Engineer: The target is a bacterial YgjP-like metallopeptidase domain-containing protein.

Target sequence: MTPKKMNIKKDYNYNEFKAEVNRWVEKIKVRPRQLRIQAMKKKWASCSSQGRICFSTDLLKEPRDFQEYVIVHELLHLQIPNHGRLFKSLMSAYLPDWGNILKQRNTNLEREI

Starting nanobody, numbered sequentially: EVQLVESGGGLVQPGGSLRLSCAASGFTISDYRMAWFRQAPGKEREFVAESVVGYGPEYGASVVGRFTMSRDDSKNTVYLQMNSLRAEDTAVYYCAAARIIWEPGEYDYWGQGTLVTVSS

Backbone model:
């Protein structure tokens, strides 16, 4: 197989997204074991109990506020496995506008976050 | 300045044991994933062990069951206990650290290495 060279524009998008994730990792003070970006059709992201988080390549094509919502949402699962009151309280603390972001995406209810 | 300094390497007979140390300075190991790698002459660098706070340690297939990685946060040091050593364990052993990993094997900081020689 020839050496893998990412498209310059694609590399820029990946690097910018990775930088955003890294910034949130530092802000929330979590310790993911590994972060990945890969093709996913049923979900925007996933988080294993072993701290492995994967983001869909499709997420990089979405608006920045939705990208940020998905990032914070998945990183909080490293600390809180469910969507109870504590999870929602922390979401609101980090992203006060997260409810409005979700309202704007009603047409995407078929794809889990 | 970030530094990782390995120690504890040396000459040991097959079946013997060694304990390697990696003293970290310039950062707190509790905030970092810490790992051991090794490189034998003429071979690619090989993953040996990884420790991330809050998760169980992981080991390379060639060393699982024989090597144990541990942390001592009070000394800002990680260890590699190597038991049942074999000739094929001969290598320079490197300590590595990263805060966030996107690509396997990509670590931000590397030590200079300590030589382990397993020979009769």
């Amino acid at each position: 197989m020839t050496p893998k060279k990412m498209n310059i524009k694609k590399d820029y998008n990946y690097n910018e997204f990775k930088a955003e994730v890294n910034r949130w990792v530092e802000k929330i003070k979590v310790r993911p074991r590994q972060l990945r970006i890969q093709a996913m059709k049923k979900k925007w992201a996933s988080c294993s109990s072993q701290g492995r988080i994967c983001f869909s390549t499709d997420l990089l094509k979405e608006p920045r506020d939705f990208q940020e919502y998905v990032i914070v949402h998945e990183l909080l699962h490293l600390q809180i496995p469910n969507h109870g009151r504590l999870f929602k309280s922390l979401m609101s603390a980090y992203l006060p506008d997260w409810g409005n972001i979700l309202k704007q995406r009603n047409t995407n209810l078929e794809r889990e976050i | 300045e970030v530094q990782l300094v390995e120690s504890g390497g040396g000459l040991v007979q097959p079946g013997g044991s060694l304990r390697l140390s990696c003293a970290a300075s310039g950062f707190t190991i509790s905030d970092y994933r810490m790992a051991w790698f090794r490189q034998a002459p003429g071979k690619e660098r090989e993953f040996v062990a990884e420790s991330v706070v809050g998760y169980g340690p992981e080991y390379g297939a060639s060393v699982v069951g024989r090597f144990t990685m541990s942390r001592d946060d009070s000394k800002n040091t990680v260890y590699l206990q190597m038991n049942s050593l074999r000739a094929e364990d001969t290598a320079v052993y490197y300590c590595a650290a990263a805060r966030i990993i996107w690509e396997p094997g990509e670590y931000d900081y590397w030590g200079q290495g300590t030589l382990v020689t397993v020979s009769s």

Analyst: All structures and binding outcomes here are computed, and none has been measured experimentally.

Engineer: What happens with Y55->F in the binder's CDR2 and I100->K in CDR3?

Analyst: Predicted binding is weaker. Y55 originally hydrogen-bonds to target R31's backbone and rests against target R33, Q50 and G51, while I100 meets the target's helical N22 and V25. Losing a hydroxyl or adding charge could each cost something, but the candidate has no reliable pose to judge by.

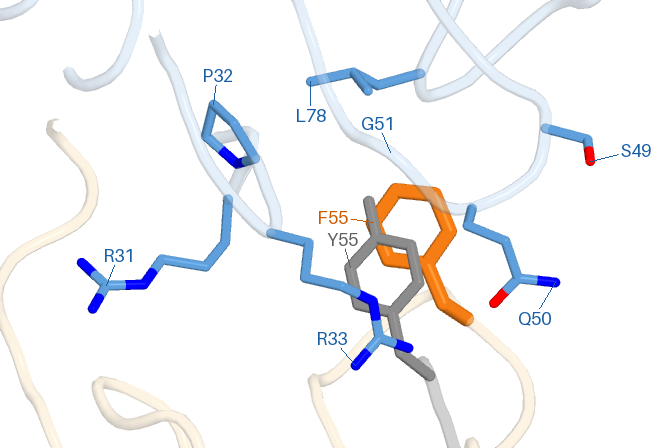
Y55->F near target R31, R33 and Q50, with the old side chain gray, the new one orange and target residues blue. These views use one predicted model apiece and draw its polar contacts as dashes; the text goes by what most predictions agree on, which may be fewer bonds.

Engineer: And V53->E with Y55->S, both in CDR2?

Analyst: This is a poorer predicted binder. V53 only grazes target R31. Glutamate might complement that arginine, but serine gives up the broad ring at 55. The modeled placement is too uncertain to show either effect.

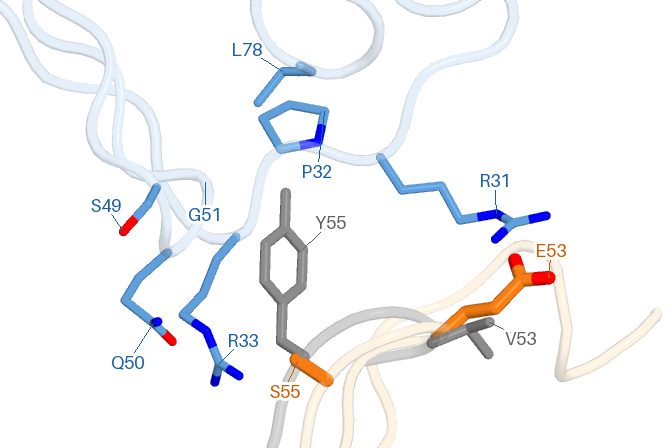
V53->E and Y55->S overlaid on the earlier pose, near target R31, R33 and Q50.

Engineer: What about Y55->F with E58->D?

Analyst: It comes out behind in the prediction. F55 preserves the ring's packing but loses the hydrogen bond. Binder E58 lies against target R33 and forms salt bridges with it and target R52; the shorter aspartate reaches only R52. Either loss could matter.

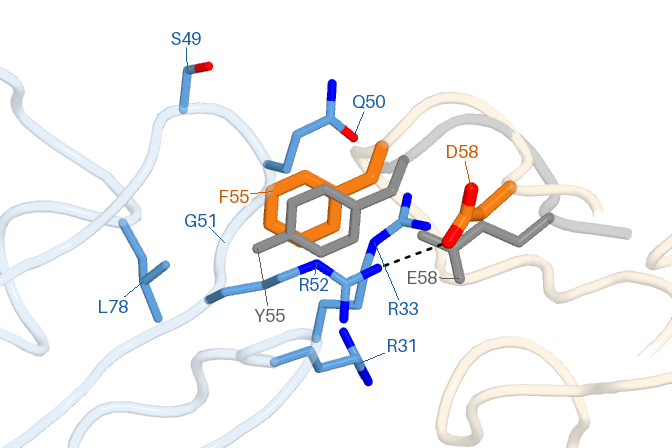
Y55->F and E58->D beside target R31, R33 and R52.

Engineer: How do V52->P and Y55->H fare?

Analyst: They give a predicted loss. Binder V52 sits against target R33. Proline may distort CDR2, and histidine offers a smaller, more polar ring, but without a dependable pose these remain guesses.

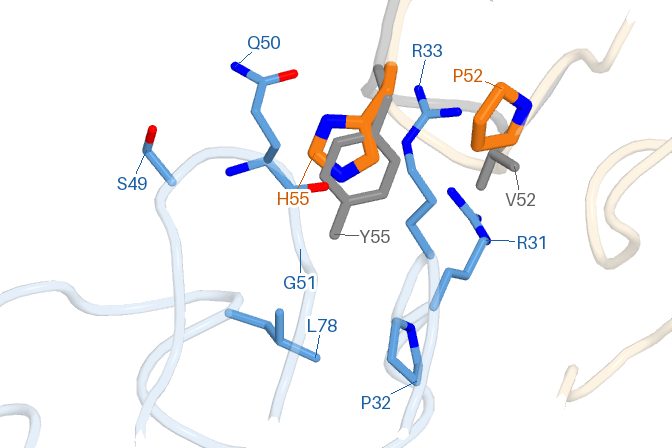
V52->P and Y55->H superimposed on the earlier pose, near target R31, R33 and Q50.

Engineer: Suppose we combine Y55->A and I100->L?

Analyst: Predicted binding is much weaker, so the starting sequence remains the best design so far. Alanine removes the ring facing target Q50 and G51, and leucine reshapes the side chain facing N22 and V25. No convincing pose emerges, and the effects cannot be separated.

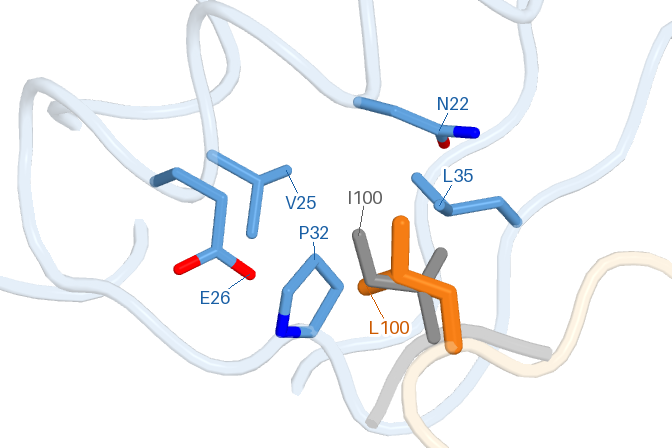
I100->L near target N22, V25 and L35.

Engineer: What about S30->N in CDR1 with G56->Y in CDR2?

Analyst: This is expected to be a stronger binder, and both changes carry forward. Positions 30 and 56 keep their backbone hydrogen bonds to target R31 and R33, respectively. Binder D31 gains a salt bridge to target R31, which may explain the benefit, though neither change can claim it alone.

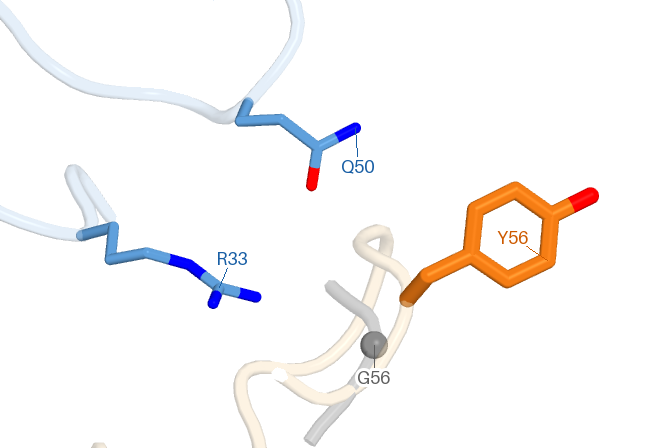
G56->Y beside target R33 and Q50.

Engineer: From there, Y56->F and I100->T?

Analyst: The pair brings a large predicted loss. F56 keeps the backbone bond, but the smaller, polar T100 no longer holds against target N22 and V25. Binder R33 also loses its contacts with target P32 and R33, despite new P32 packing by Y55 and I101. Lost helix packing is one plausible cause.

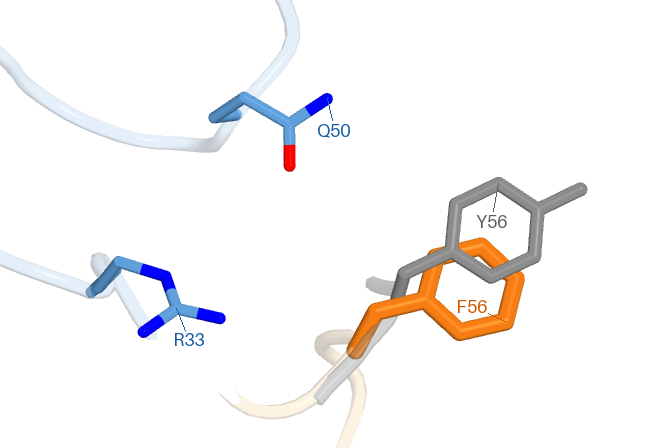
Y56->F next to target R33 and Q50.

Engineer: How about P57->Q in CDR2 and W102->Y in CDR3?

Analyst: That candidate falls far behind in the prediction. P57 has no persistent target contact, whereas W102 nestles among target K18, V21, L35, R36, I37 and F55 and hydrogen-bonds to N22. Tyrosine may underfill that space, or losing proline may loosen CDR2; the pose is too doubtful to tell.

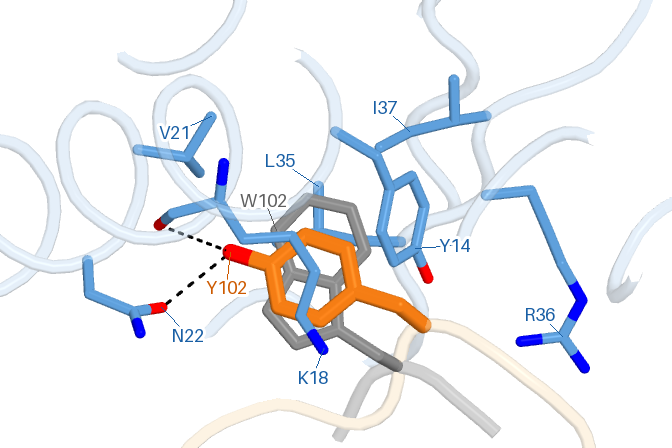
W102->Y among target K18, V21, N22, L35 and I37.

Engineer: And Y55->D alone?

Analyst: It is a much poorer predicted binder. In the best design so far, Y55 lies against target Q50 and G51. Although the candidate cannot be placed reliably, this isolated change suggests a short, charged side chain cannot replace the ring, even near arginines.

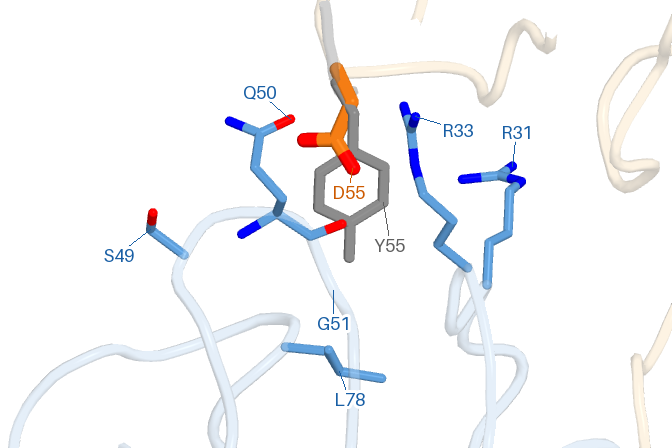
Y55->D laid over the earlier pose, near target R33, Q50 and G51.

Engineer: What do the binder's R33->K in CDR1 and Y56->D do?

Analyst: They give a predicted gain and become part of the best design so far. K33 still touches target R33 and bonds to target P32's backbone, but drops the bond to target R33's backbone. D56 keeps its own backbone bond to target R33 and adds one to Q50. Negative charge may also suit this arginine-rich surface, though the pairing leaves the credit unresolved.

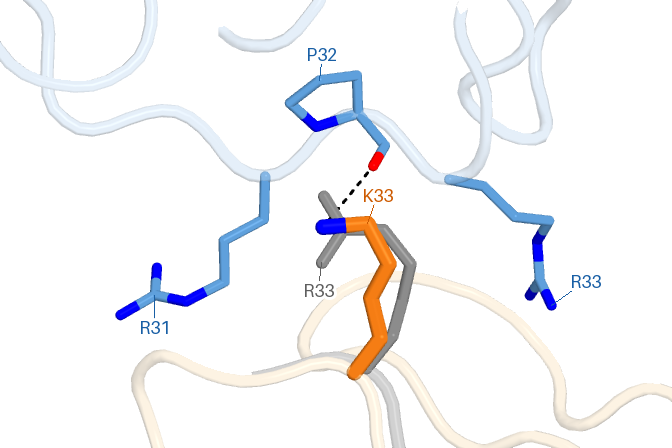
Binder R33->K beside target R31, P32 and R33.

Engineer: What about R99->W and W102->F in CDR3?

Analyst: Predicted binding is far weaker. W99 touches target E26 and R31 but sacrifices arginine's salt bridge to E26 and hydrogen bond to V30's backbone. F102 loses the N22 hydrogen bond and packing against target R36 and F55, and binder D56 releases Q50. New contacts from binder D31, I100 and E103 apparently cannot compensate.

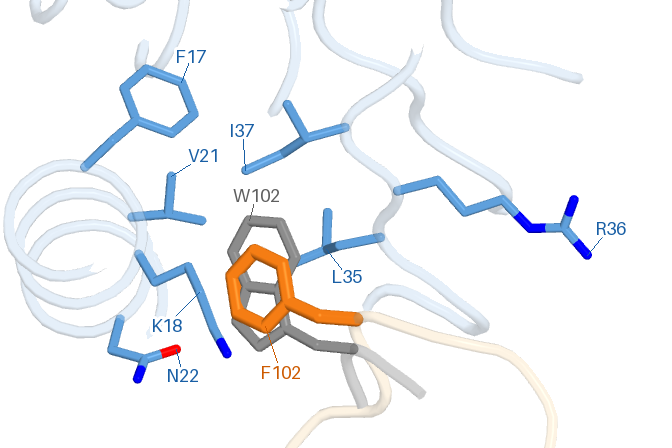
W102->F among target K18, V21, N22, L35 and I37.

Engineer: And K33->L by itself?

Analyst: It comes out ahead in the prediction and is kept. Leucine still leans on target R33 but cannot bond to P32 as lysine does. Binder V52 picks up target R31 and Y55 picks up S49, while N30 and Y55 lose hydrogen bonds to target R31. Removing a positive charge beside a target arginine, while keeping nonpolar contact, plausibly outweighs the lost bonds.

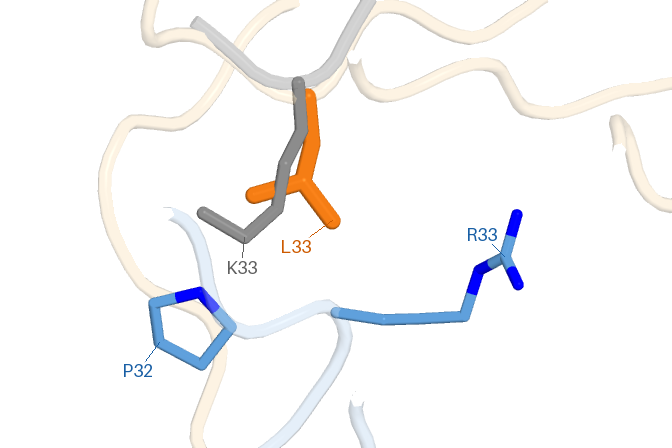
Binder K33->L next to target P32 and R33.

Engineer: How do I100->L and I101->V in CDR3 compare?

Analyst: This is expected to be a weaker binder. L100 adds target P32 and L35 to its contacts with N22 and V25, and V101 preserves the backbone-to-backbone bond with L35. Binder N30 and W102 gain backbone bonds, while D56 loses its bond to Q50. These contacts do not clearly explain the decline.

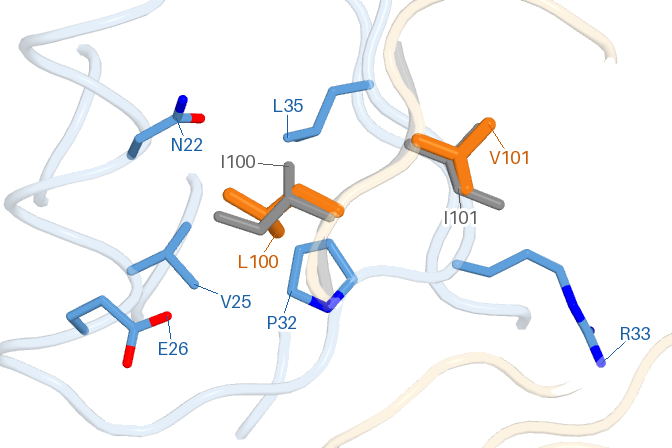
I100->L and I101->V near target N22, V25, P32 and L35.

Engineer: What about Y55->W with E58->G?

Analyst: The result is a predicted loss. W55 trades target S49 for R33 and L78, keeps Q50 and G51, and bonds to target R31's backbone. Glycine forfeits E58's salt bridges to target R33 and R52, which may outweigh that, even though binder E50 now pairs with R52. D56's bond to Q50 also goes.

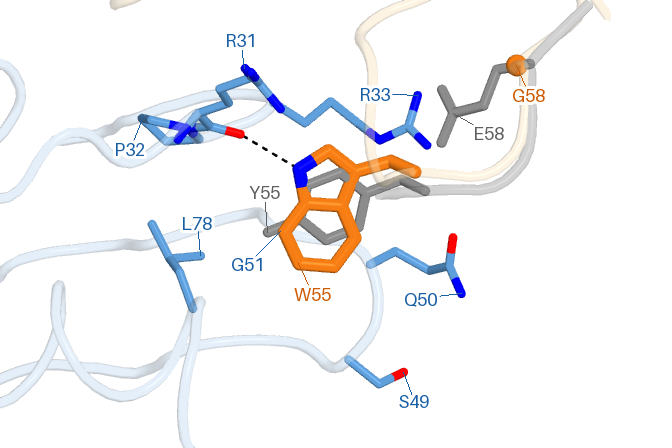
Y55->W and E58->G near target R33, Q50, R52 and L78.

Engineer: And I100->K with I101->Q?

Analyst: It lands far behind in the prediction. K100 still meets target N22 and V25 and adds a salt bridge to E26, while Q101 keeps the L35 backbone bond. However, binder R99 loses its bond to V30, and D56 its bond to Q50. Polar side chains may be costly to bury along this partly hydrophobic surface.

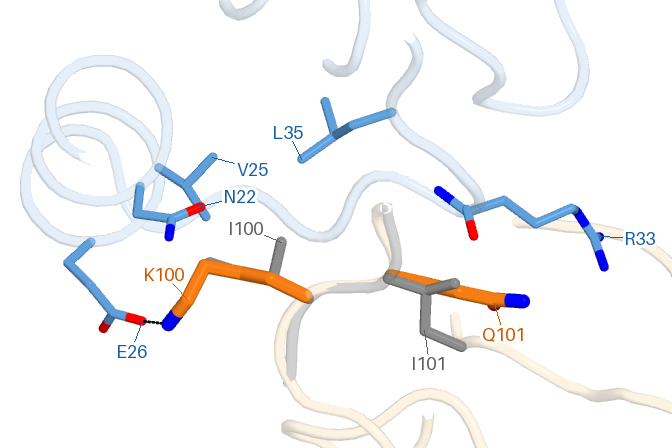
I100->K and I101->Q near target V25, E26 and L35.

Engineer: What does V52->F do alone?

Analyst: It makes a much poorer predicted binder. Like valine, F52 contacts target R31 and R33. But binder L33 loses target R33, Y55 shifts from S49 toward that arginine, and D56 releases Q50. The bulkier ring probably crowds its neighbors.

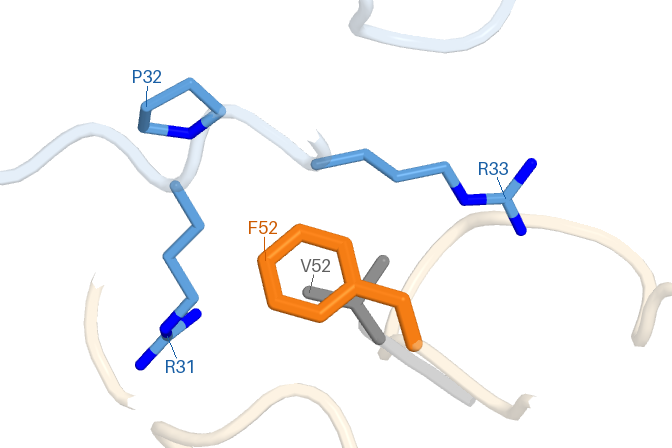
V52->F beside target R31, P32 and R33.

Engineer: Which design is best overall?

Analyst: The one carrying S30->N, R33->L and G56->D. Its predicted binding is much stronger than the starting nanobody's, and its interface is modeled with confidence.

Its sequence is: EVQLVESGGGLVQPGGSLRLSCAASGFTINDYLMAWFRQAPGKEREFVAESVVGYDPEYGASVVGRFTMSRDDSKNTVYLQMNSLRAEDTAVYYCAAARIIWEPGEYDYWGQGTLVTVSS

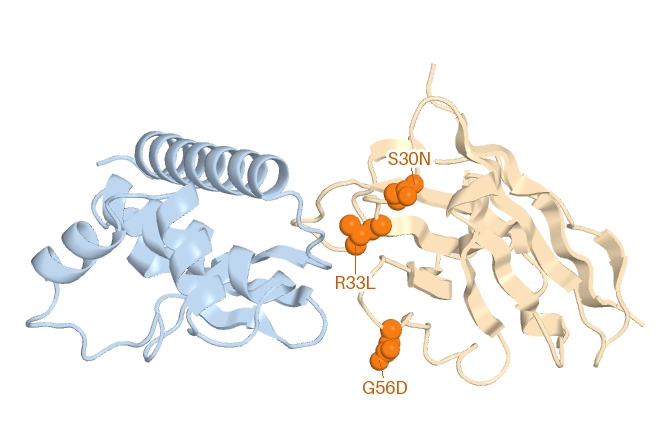
The final complex, with the target pale blue, the binder pale orange and side chains differing from the start as orange spheres.

Engineer: So what does this target want from a binder?

Analyst: Around the target's R31, R33 and R52, the predictions favor acidic partners at binder positions 31, 50 and 58, an uncharged leucine at 33 and a compact valine at 52. They favor tyrosine at 55 against target S49, Q50 and G51, with D56 bonding through its backbone to target R33 and Q50.

In CDR3, they favor R99 paired with target E26, isoleucine at 100 against N22 and V25, I101's backbone bonded to L35, and tryptophan at 102 between helix and strand. Most of these preferences rest on paired changes or modeled contacts, so they are tentative. The clearest things to avoid, from single changes, are lysine at 33, a bulky ring at 52 and aspartate at 55. Polar replacements at 100 and smaller rings at 102 also look unfavorable, and extra contacts alone do not ensure stronger predicted binding.